# Side-chain preferences at a nanobody interface with FliT

The target is the flagellar protein FliT from Xanthomonadaceae: MSDAGQPALEAQLSALGSAVEAGELAEAAERMAEYDASLRRYIERTAPDTPVDGLRALLRMQNEVLLQMRGKQQAIGEALRQAYRQGNASRAYTSAETTP

The starting binder is a nanobody (VHH): QVQLVESGGGLVQAGGSLRLSCAASGLIDSIHVMAWFRRAPGKEREFVAAIEWSGGSTYYADSVKGRFTISRDHAKNTVSLQMNSLRPEDTAVYYCAAIPIYLGKLIDNPQLYWFWGQGTRVTVSA

Co-folded model of the target and the binder:
Amino acid sequence: MSDAGQPALEAQLSALGSAVEAGELAEAAERMAEYDASLRRYIERTAPDTPVDGLRALLRMQNEVLLQMRGKQQAIGEALRQAYRQGNASRAYTSAETTP
Amino acid sequence: QVQLVESGGGLVQAGGSLRLSCAASGLIDSIHVMAWFRRAPGKEREFVAAIEWSGGSTYYADSVKGRFTISRDHAKNTVSLQMNSLRPEDTAVYYCAAIPIYLGKLIDNPQLYWFWGQGTRVTVSA
């Protein structure tokens, strides 16, 4: 495994963000795991001398991606609940006409 | 976005005990470390204790080892700080903090913690 520096970690977060934006949830999960492992190795390699300002920048980027991912998950859940309510209303109307 | 709410502070006599609690809400799936810091009047924030959310590894400042115990409850998304054998120098506002990354040896650096509670006041009378 190559040792990732901060630019490589930023690239991994950018790729994760693109996967989230595209709704590629399986790819996003894989990229999140890759980023977490890379970040752990980076901190282990550089601590205690890890550049704090660099870590704070990475945390800001990570937070933005996580907010995007949560928003996608919530939107999917809301769409499913709405479709279920509309399907139930449609089924009830159809049942009244065709009564099994 | 994570909200942290502390509770359990108050006035206690020296030698007494208190249990602080911190409830996390919001995007809590991202939390990797939760910690307690404290700030006495006129002093800088001081690390007290931390726990890694996965694995459960714990860390303590030397000044509280053997007296304080940090623990977590996955079902309630809470972290607690049991404080025994309290001393007047433990008087401070206690802050819960959290961060969505593994910190390792950086665990006691408050500049790296992203999410903070409002604090709960602990006063230990002589």

Numbering runs sequentially along each chain and follows no antibody scheme. The site spans target residues Asp36 to Arg70, covering helical stretches and the loop between them. The binder's CDR3 lies against nonpolar target residues, including Leu39, Ile43, Val52, Leu55 and Leu59, while CDR1 reaches the target's charged Asp36 and Arg70.

All structures and outcomes here come from prediction, and none from experiment. Each variant is built on the best design so far and compared with it.

## CDR3 beside the target loop

Swapping binder leucine 112 to tyrosine leaves predicted binding about the same. The ring keeps leucine's contacts with target Val52 and Leu55, and also touches Thr50 and hydrogen-bonds to its backbone. These additions bring no net benefit, so leucine stays.

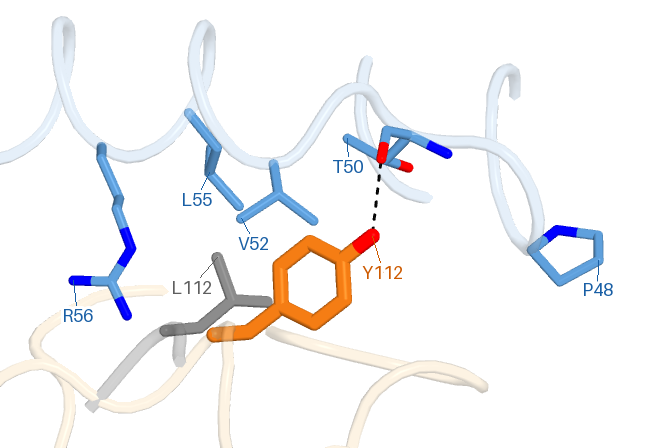
Leucine 112 (gray) to tyrosine (orange), with target Pro48, Thr50, Val52, Leu55 and Arg56 in blue. Throughout, dashed lines are the polar contacts of just the one model drawn; the discussion ignores those that don't recur across predictions.

Changing binder leucine 106 to phenylalanine is computed to be unfavorable. Leu106 nestles against target Ile43, Ala47, Pro48 and Thr50, whereas the variant cannot be placed reliably. A rigid ring may suit this corner less well than a branched chain.

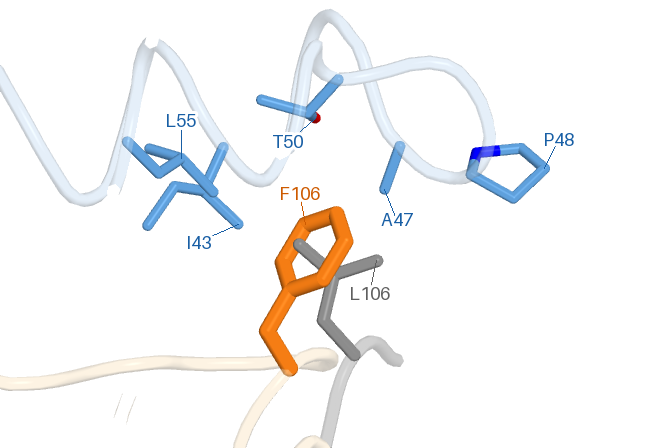
Leucine 106 to phenylalanine, with target Ile43, Ala47, Pro48 and Thr50.

The swap of binder leucine 112 to tryptophan underperforms in silico. Leucine's fit against target Val52 and Leu55 gives way to an uncertain binding geometry, so excess bulk is only a possible cause.

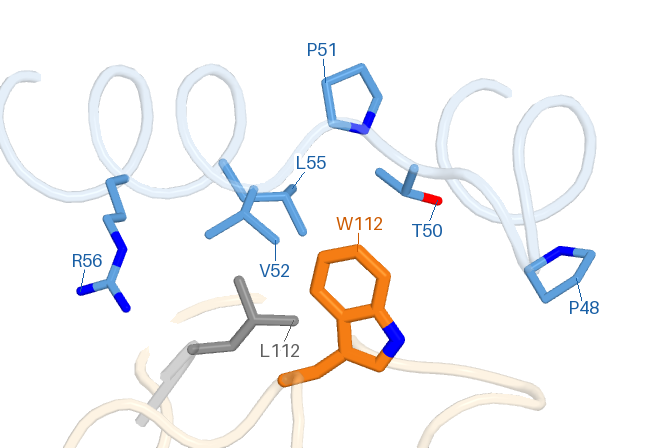
Leucine 112 to tryptophan, near target Thr50, Val52 and Leu55.

## CDR3 along the target's Val52 to Asn63 stretch

Binder proline 100 to asparagine is predicted to improve binding. Proline rests on target Leu59 and makes a backbone hydrogen bond to Gln62. Asparagine hydrogen-bonds to target Asn63, which proline's ring cannot do, and this plausibly explains the gain. Elsewhere, binder Tyr102 picks up target Ile43, while binder Leu27 and Leu112 lose touch with target Leu67 and Val52, respectively. Asn100 is carried forward.

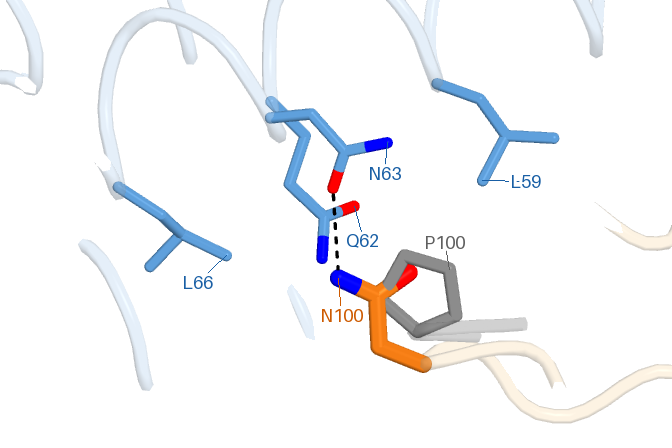
Proline 100 to asparagine, with target Leu59, Gln62, Asn63 and Leu66.

A variant combining binder glutamine 111 to tyrosine and leucine 112 to serine is computed to be strongly unfavorable. Beforehand, Gln111 touches target Val52 and forms a backbone hydrogen bond with Arg56, while Leu112 meets target Leu55. Afterward, no dependable arrangement emerges. Losing the nonpolar leucine is a plausible cause, but the two swaps cannot be separated.

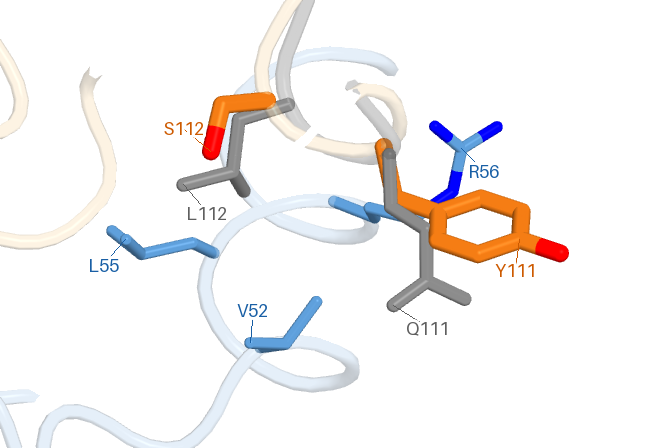
Glutamine 111 to tyrosine and leucine 112 to serine, overlaid on the earlier design's pose beside target Val52, Leu55 and Arg56.

## The target's Asp36 to Pro48 stretch

Together, binder histidine 32 to lysine and lysine 105 to arginine outperform the best design so far in silico. His32 has no persistent target contact at this stage, whereas the longer, positively charged Lys32 forms a salt bridge with target Asp36. Arg105 lies against target Ala47 as lysine does, and binder Tyr102 loses contact with target Ile43 and Glu44. The salt bridge may contribute, although neither swap is tested alone. Both are kept.

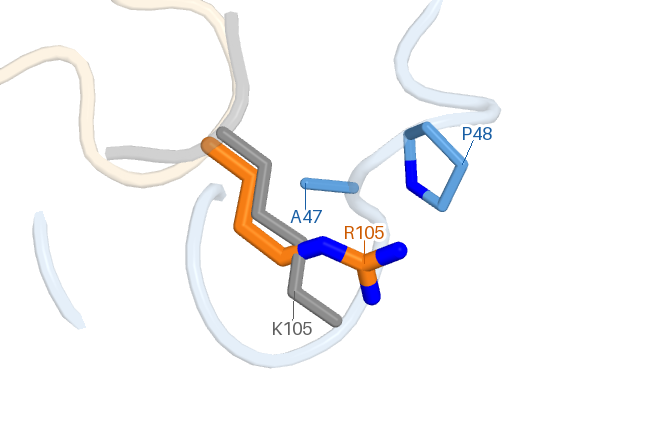
Lysine 105 to arginine, with target Ala47 and Pro48.

Exchanging binder tyrosine 102 to tryptophan is computed to be favorable. Tyrosine leans only on target Arg40, while tryptophan also covers Ile43 and Glu44. Even charged residues have nonpolar stems, and the broader ring probably buries more of this helical surface. Trp102 joins the design.

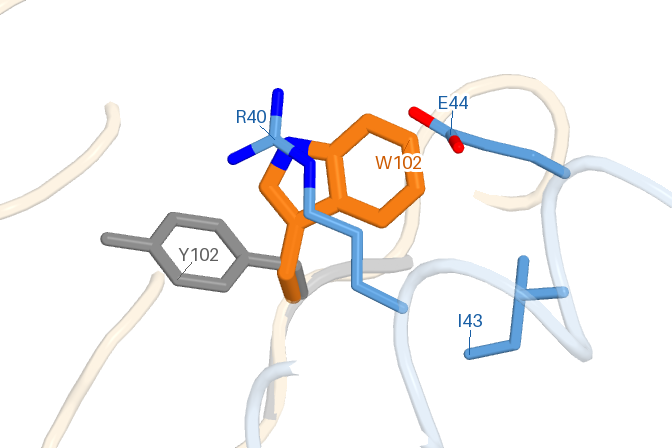
Tyrosine 102 to tryptophan, with target Arg40, Ile43 and Glu44.

## Around the target's arginines

With binder aspartate 29 to lysine, predicted binding is essentially unchanged. The salt bridge to target Arg70 disappears, and lysine finds no lasting partner. That bridge apparently contributes little, perhaps because water competes for the charges. Asp29 remains.

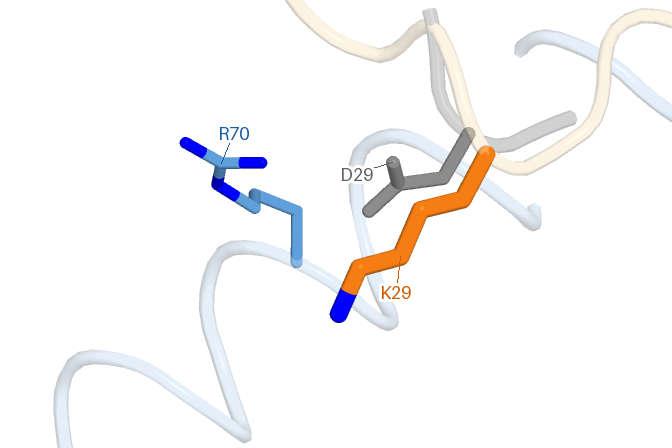
Aspartate 29 to lysine, with target Arg70.

Binder glutamine 111 to arginine is computed to be neutral. Arginine preserves the contact with target Val52 and the backbone hydrogen bond to Arg56, and adds a salt bridge to target Asp53. It also brings positive charge close to Arg56, which may cancel the benefit. The swap is not adopted.

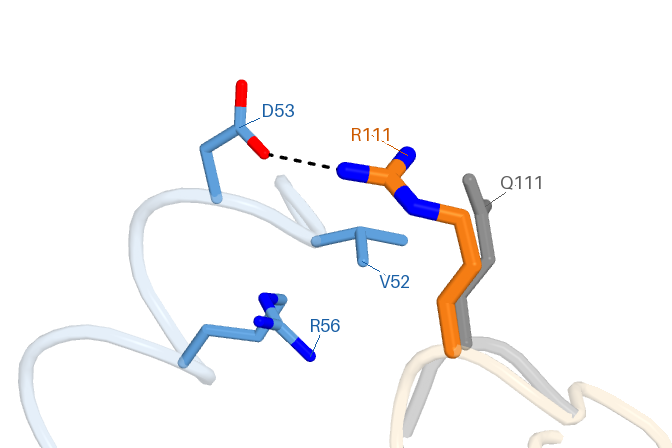
Glutamine 111 to arginine, with target Val52, Asp53 and Arg56.

Swapping binder tryptophan 102 to aspartate is predicted to impair binding. A salt bridge to target Arg40 replaces the ring's packing across Arg40, Ile43 and Glu44, and binder Arg105 gains a hydrogen bond to the backbone of target Ala47. Covering this surface seems to matter more than pairing with its charge.

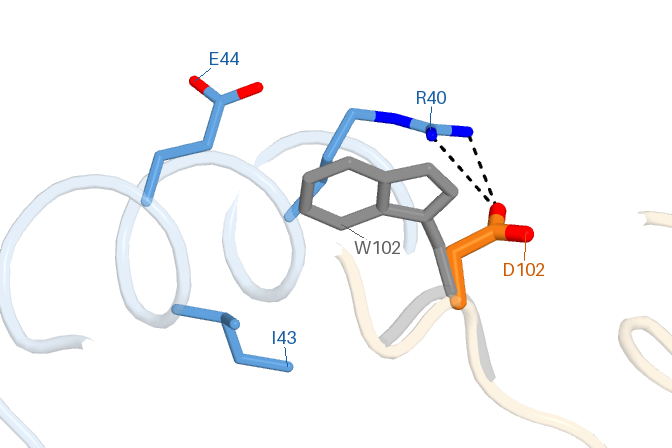
Tryptophan 102 to aspartate, with target Arg40, Ile43 and Glu44.

The variant carrying binder glutamine 111 to alanine performs on a par with the best design so far in silico. Contact with target Val52 goes, but the backbone hydrogen bond to Arg56 survives. A main-chain interaction would explain why alanine and arginine both serve here. Gln111 is retained.

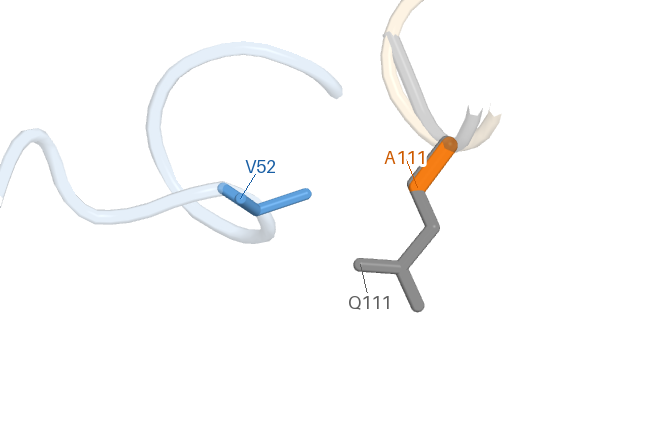
Glutamine 111 to alanine, with target Val52.

## The nonpolar surface around target Leu55 and Leu59

Pairing binder isoleucine 101 to threonine with tryptophan 114 to alanine is computed to be unfavorable. Threonine keeps isoleucine's contacts with target Leu39 and Leu59 and adds a hydrogen bond to Gln62, while binder Gln1 gains one to target Asn63. Alanine, however, gives up tryptophan's packing against target Arg56, Leu59 and Arg60. That loss may outweigh the polar gains, though either swap could be responsible.

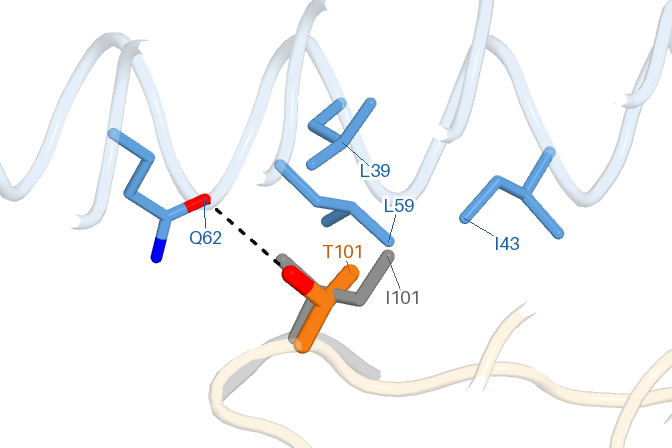
Isoleucine 101 to threonine, with target Leu39, Ile43, Leu59 and Gln62.

Binder leucine 112 to tryptophan, repeated in the current background, is predicted to impair binding severely. Both side chains touch target Val52 and Leu55, and binder Arg105 gains a hydrogen bond to the backbone of target Ala47. The contacts do not explain the drop.

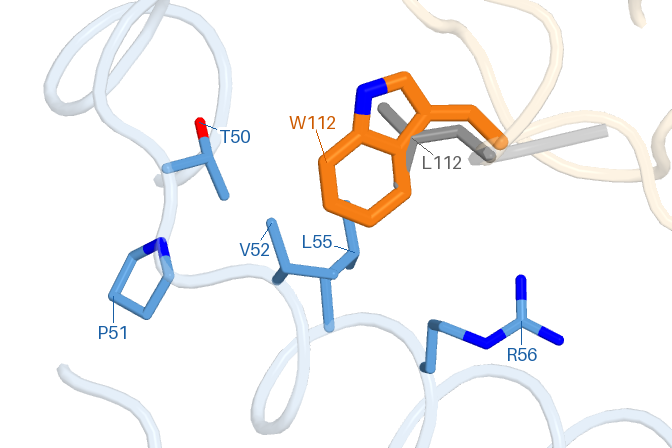
Leucine 112 to tryptophan, with target Thr50, Pro51, Val52, Leu55 and Arg56.

Changing binder isoleucine 99 to threonine is predicted to improve binding. Isoleucine sits against target Leu59, which the smaller, more polar threonine only grazes. Reduced contact offers no obvious reason for a gain, and an effect on the shape of CDR3 is conjecture. Thr99 is carried forward.

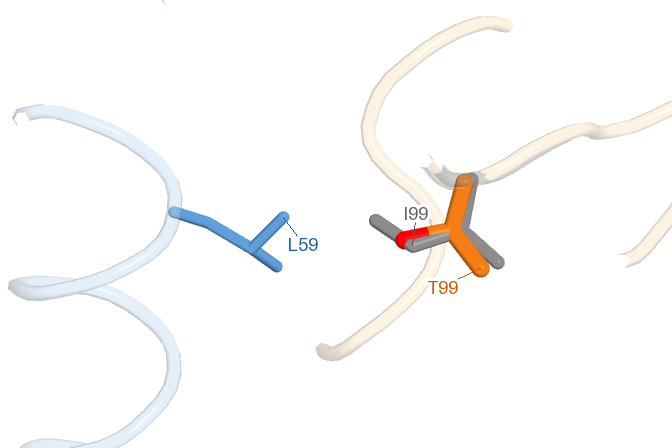
Isoleucine 99 to threonine, with target Leu59.

The swap of binder leucine 112 to aspartate underperforms by a wide margin in silico. Leucine lies on target Val52 and Leu55, but the variant has no trustworthy placement. Stripping water from a carboxylate to set it against these nonpolar residues would probably be costly.

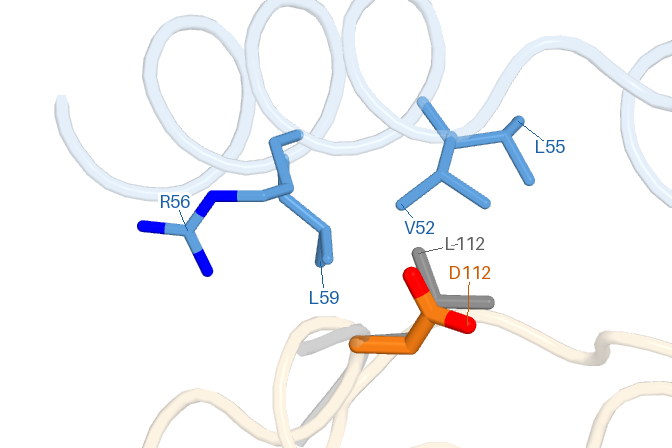
Leucine 112 to aspartate, overlaid on the earlier design's pose beside target Val52, Leu55, Arg56 and Leu59.

Binder leucine 103 to tyrosine is computed to be highly unfavorable. Leucine just brushes target Ile43, while tyrosine presses on Ile43 and Leu55. Meanwhile, binder Lys32 loses its salt bridge to target Asp36, and binder Trp102 and Arg105 part from target Ile43 and Pro48, respectively. The larger ring may make room for itself by shifting the rest of the interface.

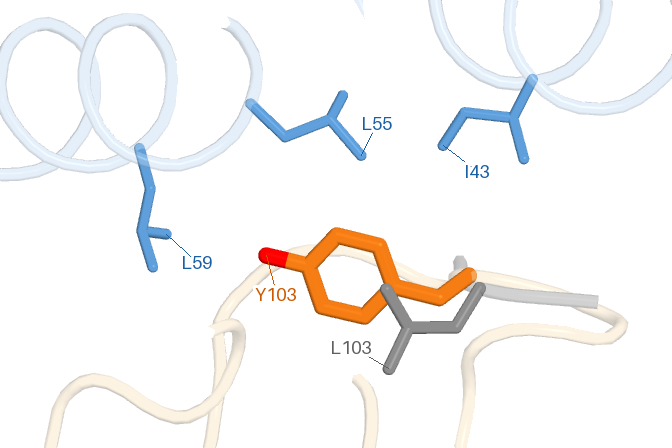
Leucine 103 to tyrosine, with target Ile43, Leu55 and Leu59.

In combination, binder asparagine 100 to tyrosine and leucine 106 to phenylalanine are predicted to impair binding. Tyr100 still hydrogen-bonds to target Asn63 and spreads over Leu59, Gln62, Asn63 and Leu66, but lacks the backbone bond to Gln62. Phe106 keeps leucine's contacts with target Ile43, Ala47, Pro48 and Thr50. Since phenylalanine also underperforms alone in the starting design, the effect of Tyr100 remains unresolved.

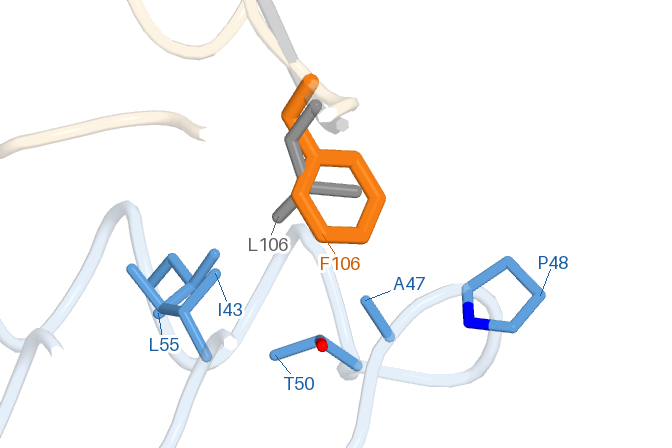
Leucine 106 to phenylalanine, with target Ile43, Ala47, Pro48, Thr50 and Leu55.

## The interface as a whole

The best design overall combines histidine 32 to lysine, isoleucine 99 to threonine, proline 100 to asparagine, tyrosine 102 to tryptophan and lysine 105 to arginine. It far outperforms the starting binder in silico, and its interface is predicted with confidence.

Its sequence is: QVQLVESGGGLVQAGGSLRLSCAASGLIDSIKVMAWFRRAPGKEREFVAAIEWSGGSTYYADSVKGRFTISRDHAKNTVSLQMNSLRPEDTAVYYCAATNIWLGRLIDNPQLYWFWGQGTRVTVSA

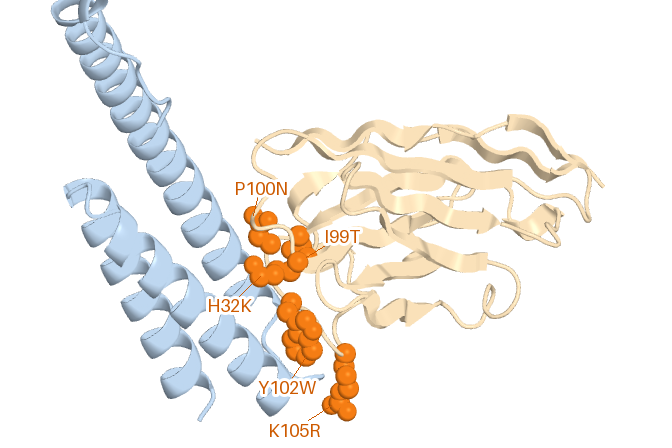
The final complex, with the target in pale blue, the binder in pale orange and side chains that differ from the start as orange spheres.

The predictions favor a largely nonpolar CDR3 surface. It has leucine at 106 against target Ile43 and the adjoining loop, leucine at 112 against target Val52 and Leu55, and a broad aromatic ring at 102 across target Arg40, Ile43 and Glu44. Binder Ile101 and Trp114, tested only together, are worth keeping around target Leu59.

Among polar residues, the predictions favor asparagine at 100 facing target Asn63, threonine at 99, and the pair of Lys32 and Arg105, which meet target Asp36 and Ala47, respectively. Binder position 29 tolerates lysine, and 111 tolerates alanine or arginine. The swaps to avoid, as computed, are tryptophan or aspartate at 112, phenylalanine at 106, tyrosine at 103, aspartate at 102, and tyrosine at 111 combined with serine at 112.